Nanobody substitutions against UPF0250 protein Alvin_2866

The nanobody covers the face of a sheet, an adjoining helix and nearby loops on the bacterial UPF0250 protein Alvin_2866. This surface mixes aromatic and aliphatic side chains with polar and charged ones. All structures and binding effects described here come from computer prediction, not from experiment.

Target sequence: MSDQTETLMTFPCRFAVKAMGPAGRGLEAVVVEIVSRHAEGVDETAISVRESRGGKWIAVTLTFEAHSKPQLDAIYQELSAHELVAWAL

Starting nanobody: EVQLVESGGGLVQTGDSLRLSCAASGSTDGIELTAWFRQAPGKQRELVARVTKYDMTYYADFAKVRFTISRDTAKQTVYLQMSSLRPEDTAVYYCAVVKDDDEYWGQGTQVTVSS

Residues are numbered sequentially along each chain, without an antibody numbering scheme, and belong to the nanobody unless marked as the target's. Each variant is built on and compared with the template, the best design so far.

Variant 1. Leu33 to Val in CDR1, with Met56 to Phe in CDR2, gives a better predicted binder and becomes the template. Val33 keeps the leucine's contacts with target Trp87 and Leu89. Phe56 trades target Phe15 for Lys69 and Asp73 while retaining Leu72 and Tyr76, so a flat ring may suit this helix. The Thr57 backbone gains a hydrogen bond to target Gln77.

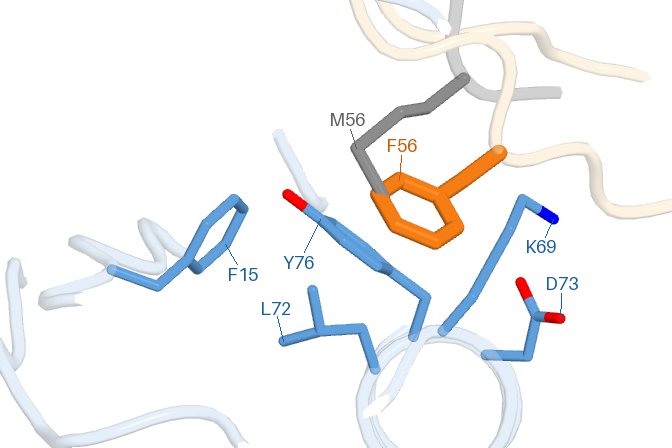
Met56 to Phe near target Phe15, Leu72 and Tyr76, with the old side chain gray, the new orange and target residues blue. Throughout, dashed lines are the polar contacts of just the one model drawn; the text follows the consensus of the predictions, so the two can differ.

Variant 2. Ala35 to Leu in CDR1 and Tyr58 to Gln in CDR2 underperform badly in silico. Ala35 lies against target Trp87, but leucine finds no stable contact, perhaps for lack of room. Gln58 leaves target Gln77 and Ser80 for Tyr76, the nanobody shifts, and the Thr57 hydrogen bond disappears.

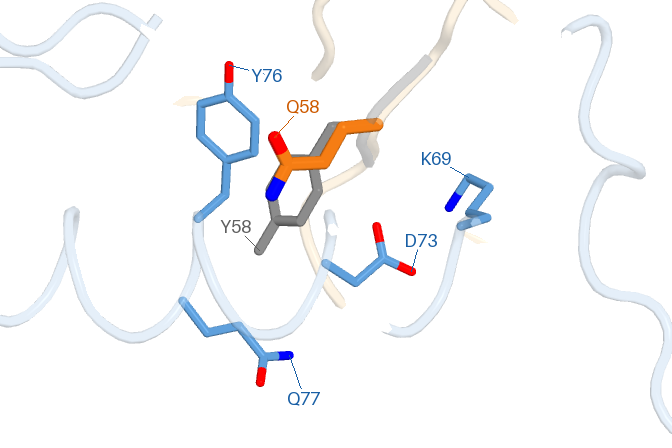
Tyr58 to Gln near target Tyr76 and Gln77, with the old binder overlaid on the new pose.

Variant 3. With Glu32 to Asp in CDR1 and Tyr58 to Arg, the modelled interaction gets weaker. Aspartate still touches target Leu89 but loses the salt bridge to target Lys18, probably because it is one carbon shorter. Arg58 keeps the tyrosine's partners, yet the Thr57 bond is lost again.

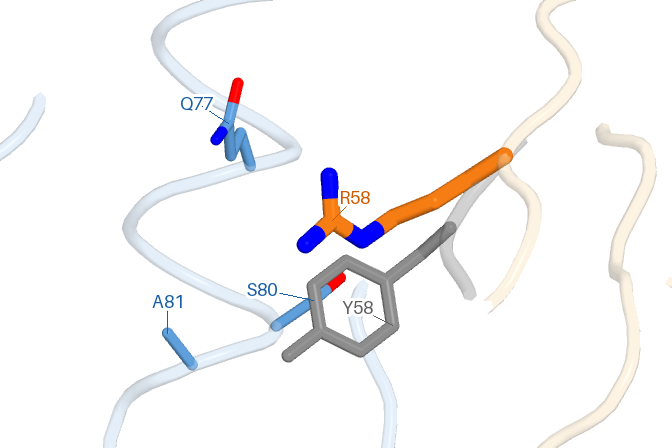
Tyr58 to Arg beside target Gln77, Ser80 and Ala81.

Variant 4. Asp55 to Asn in CDR2, plus Val98 to Met in CDR3, makes a much poorer predicted binder. Asn55 turns a marginal contact into a hydrogen bond with the target Gln4 backbone. Met98 meets target Met20, Trp87 and Leu89, as valine does. However, Asp101 and Asp102 each lose a contact, suggesting that the longer side chain displaces CDR3.

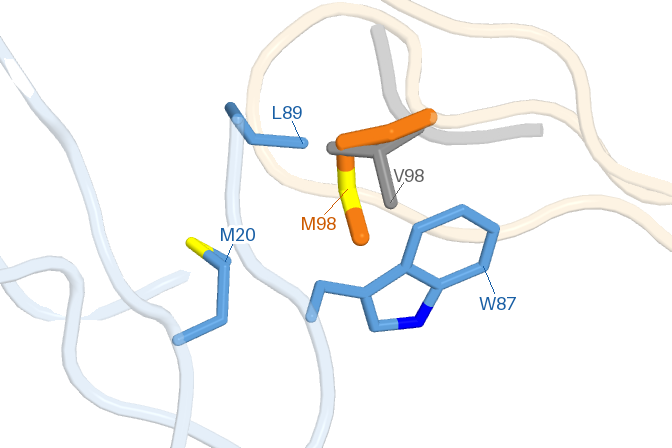
Val98 to Met among target Met20, Trp87 and Leu89.

Variant 5. Arg50 to Phe and Tyr58 to Trp, both in CDR2, underperform in silico. Phenylalanine cannot make the arginine's hydrogen bond to target Ser80. Both new rings reach target Tyr76, but the pose moves and the Thr57 bond breaks, so the added bulk may be hard to accommodate.

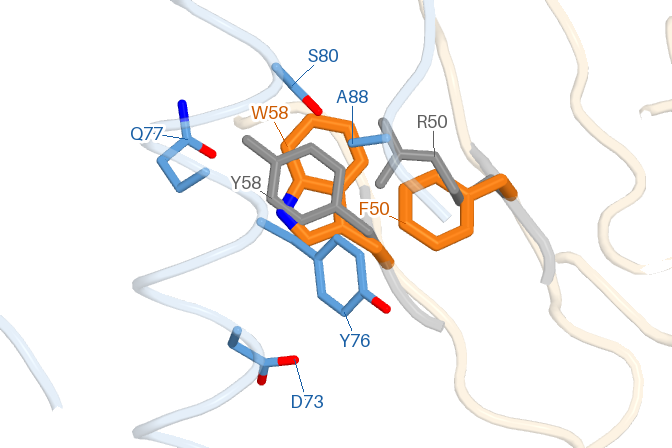
Arg50 to Phe and Tyr58 to Trp near target Tyr76 and Ser80, with the old binder overlaid on the new pose.

Variant 6. Phe56 to Leu with Tyr58 to Asn yields a poorer predicted binder. Leu56 gives up target Asp73 for Phe15. Asn58 hydrogen-bonds to target Ser80 but leaves Gln77, as does Thr57. A new polar bond apparently cannot replace two rings lying along the helix.

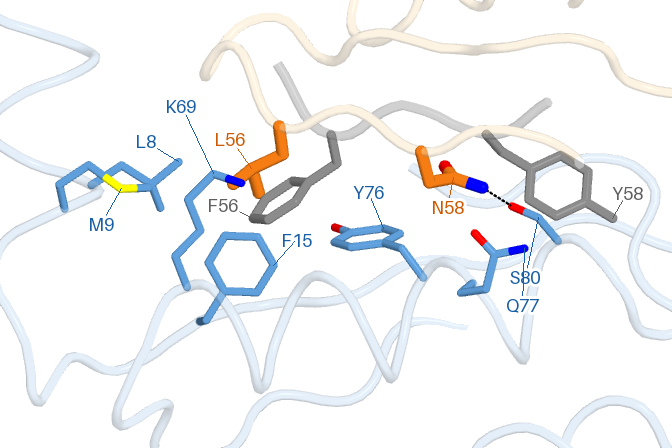
Phe56 to Leu and Tyr58 to Asn near target Phe15, Tyr76, Gln77 and Ser80.

Variant 7. Asp101 to Met and Glu103 to Trp, both in CDR3, weaken the modelled interaction greatly. Met101 spreads across the sheet, losing the salt bridge to target Lys18. Trp103 still touches target Trp87 but forfeits the glutamate's salt bridge to target Lys56 and hydrogen bonds to target Trp57 and Trp87. The pose shifts, taking Ala35, Phe37 and Ala96 off that Trp87.

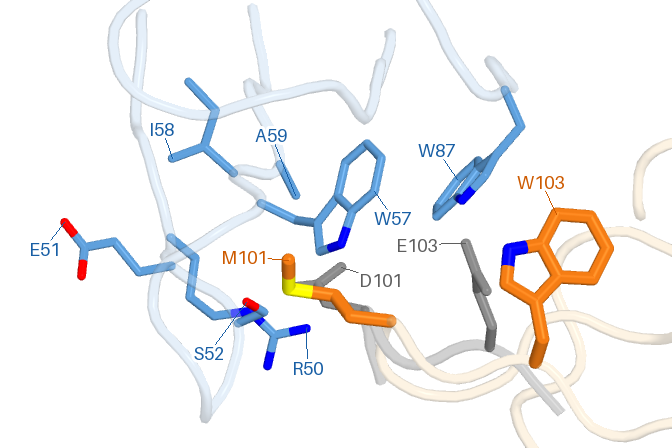
Asp101 to Met and Glu103 to Trp near target Arg50, Trp57 and Trp87.

Variant 8. Glu32 to Arg, together with Ala96 to Arg in CDR3, produces a far poorer predicted binder. Arg32 puts a positive charge beside target Lys18, probably replacing attraction with repulsion. Arg96 stays against target Trp87, though it may crowd a space that alanine fits.

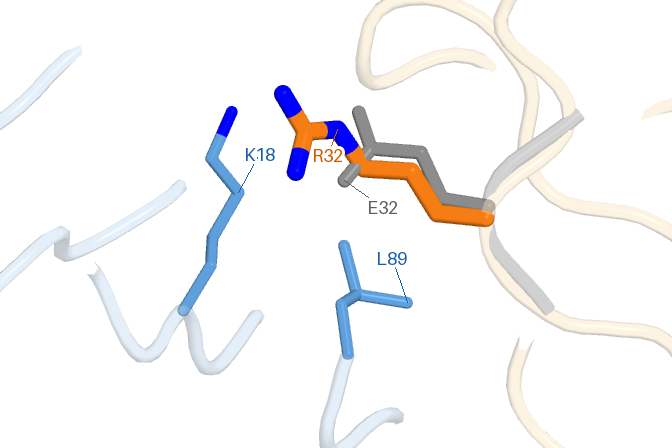
Glu32 to Arg beside target Lys18 and Leu89.

Variant 9. Tyr58 to Asp and Asp101 to Ile underperform by a wide margin in silico. Asp58 only grazes target Ser80, and the Thr57 bond goes. Ile101 rests on the sheet without the salt bridge to target Lys18. A new bridge from Asp100 to target Arg50 apparently fails to compensate.

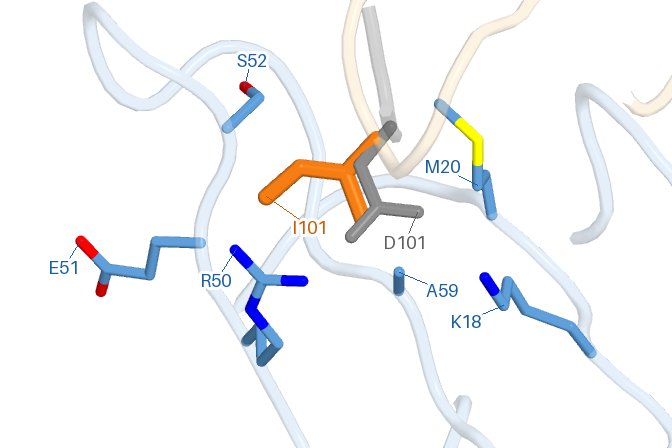
Asp101 to Ile near target Lys18, Arg50 and Ala59.

Variant 10. After Glu32 to Leu and, in CDR2, Thr52 to Trp, the modelled interaction is much weaker. Trp52 keeps the threonine's contact with target Tyr76 and adds Ala88 and Leu89. Leu32 cannot pair with target Lys18 and scarcely reaches Leu89, a loss that may outweigh those additions.

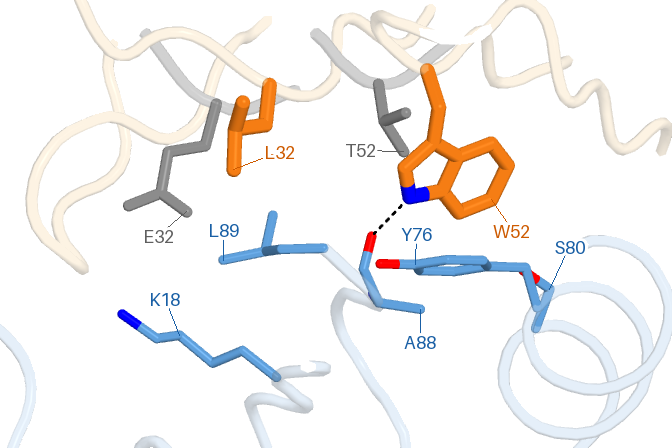
Thr52 to Trp and Glu32 to Leu near target Lys18, Tyr76 and Leu89.

Variant 11. Ala96 to Leu with Glu103 to Asp is a much poorer predicted binder. No reliable pose emerges, so the new contacts are unknown. Both original residues touch target Trp87. Leucine might crowd it, and aspartate might fall short of the glutamate's polar partners.

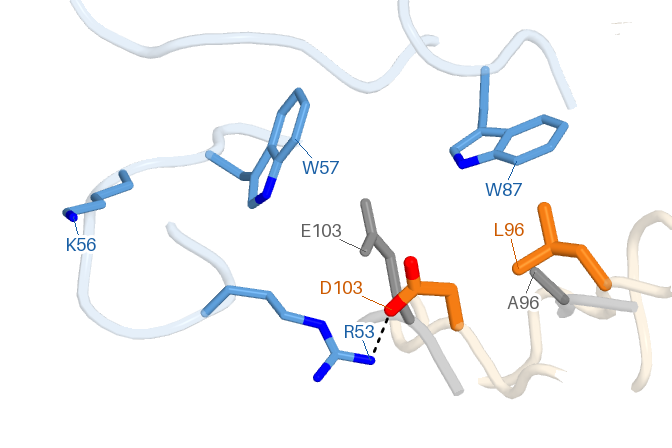
Glu103 to Asp and Ala96 to Leu near target Lys56, Trp57 and Trp87.

Variant 12. Tyr54 to Phe and Asp55 to Glu, both in CDR2, leave predicted binding about level, and the template stays. Either ring sits against target Phe15, suggesting the hydroxyl matters little. Both acids merely brush the target's N-terminal segment.

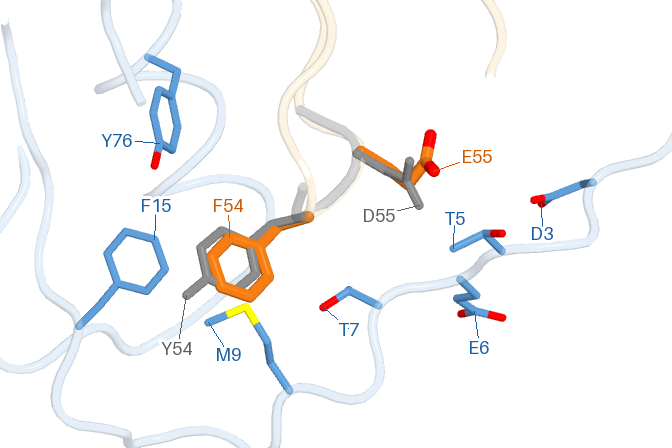
Tyr54 to Phe and Asp55 to Glu near target Thr5 and Phe15.

Variant 13. Thr34 to Ser in CDR1 and Arg50 to Lys outperform in silico, forming the new template. Neither residue at 34 holds a lasting target contact. Lys50 preserves the hydrogen bond to target Ser80 and also packs against it. The slimmer side chain may fit better, though its effect is not isolated.

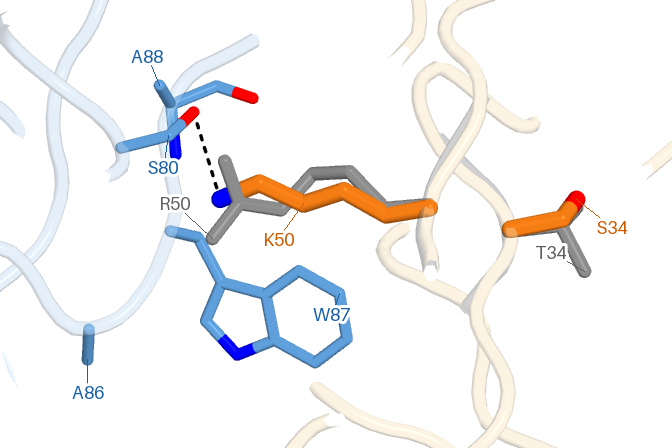
Arg50 to Lys and Thr34 to Ser near target Ser80 and Trp87.

Variant 14. With Val33 to Gly and Asp55 to Gly, the modelled interaction gets stronger, and both are carried forward. Gly33 gives up most of the valine's contact with target Trp87 and Leu89, while Gly55 only skims target Glu6, where aspartate has no steady partner. Lys50 switches its hydrogen bond from target Ser80 to the Ala86 backbone. These contacts do not readily explain the gain.

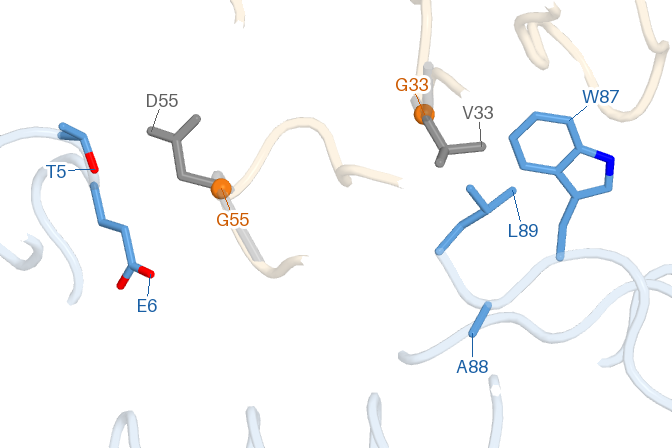
Val33 to Gly and Asp55 to Gly near target Glu6, Trp87 and Leu89.

Variant 15. Tyr54 to Leu and Phe56 to Ile make a poorer predicted binder. Leu54 still meets target Phe15, but Ile56 loses target Leu72 and Asp73, keeping only Tyr76. The compact, branched side chain probably covers too little of the helix.

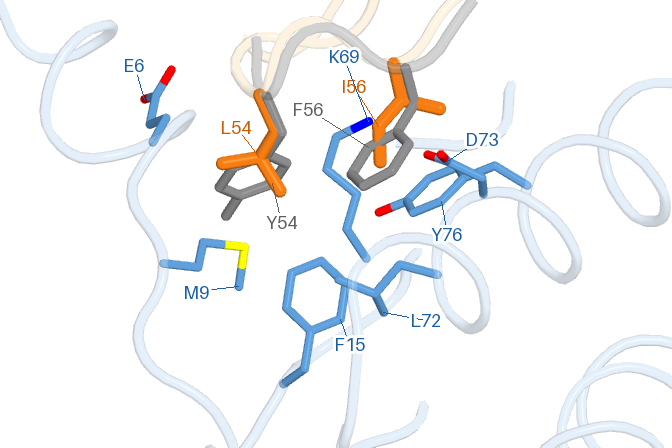
Phe56 to Ile and Tyr54 to Leu near target Phe15, Leu72, Asp73 and Tyr76.

Variant 16. Asp101 to Met with Asp102 to Glu in CDR3 performs about equally in silico and is not kept. Met101 exchanges salt bridges to target Lys18 and Arg50 for broad packing on the sheet. Glu102 lets go of target Arg53, and Glu103 loses its bonds to target Lys56 and Trp57. The packing may offset these losses, so methionine alone is unlikely to explain variant 7.

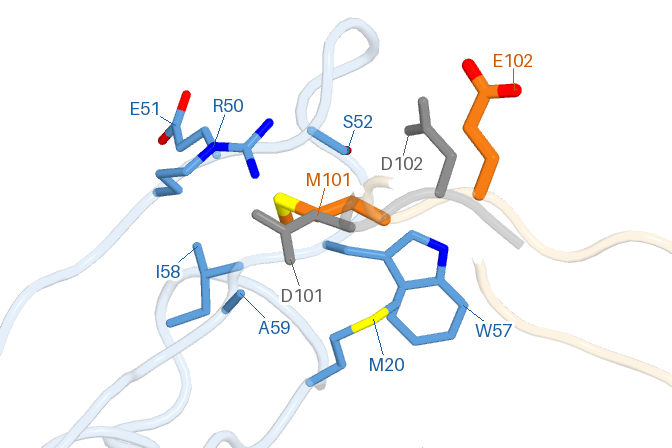
Asp101 to Met and Asp102 to Glu near target Arg50, Ser52 and Ala59.

The best design is variant 14, a far better predicted binder than the start, with a confidently modelled interface. It carries Gly33, Ser34, Lys50, Gly55 and Phe56.

Final nanobody: EVQLVESGGGLVQTGDSLRLSCAASGSTDGIEGSAWFRQAPGKQRELVAKVTKYGFTYYADFAKVRFTISRDTAKQTVYLQMSSLRPEDTAVYYCAVVKDDDEYWGQGTQVTVSS

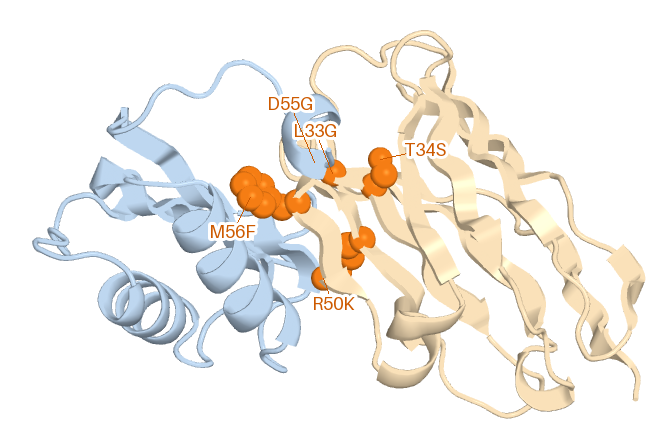
The final complex, with the target pale blue, the binder pale orange and side chains that differ from the start as orange spheres.

Because substitutions come in pairs, preferences at single positions are inferences. Along the target helix, the predictions favor Phe56 over Leu72, Asp73 and Tyr76, and Tyr58 over Gln77 and Ser80. Every variant replacing Tyr58 underperforms and loses the Thr57 backbone bond. Nearby, they favor lysine at 50, Thr52, and either Tyr or Phe at 54 against target Phe15.

Around target Trp87, the predictions favor small nonpolar side chains at Ala35, Ala96 and Val98, and accept glycine at 33. They favor glutamate at 32 for target Lys18, and at 103 for target Lys56, Trp57 and Trp87. Position 101 can take aspartate or, alongside Glu102, methionine. The changes to avoid are added bulk around target Trp87, positive charge beside target Lys18, shortening either Glu32 or Glu103, and removing the rings from the helix.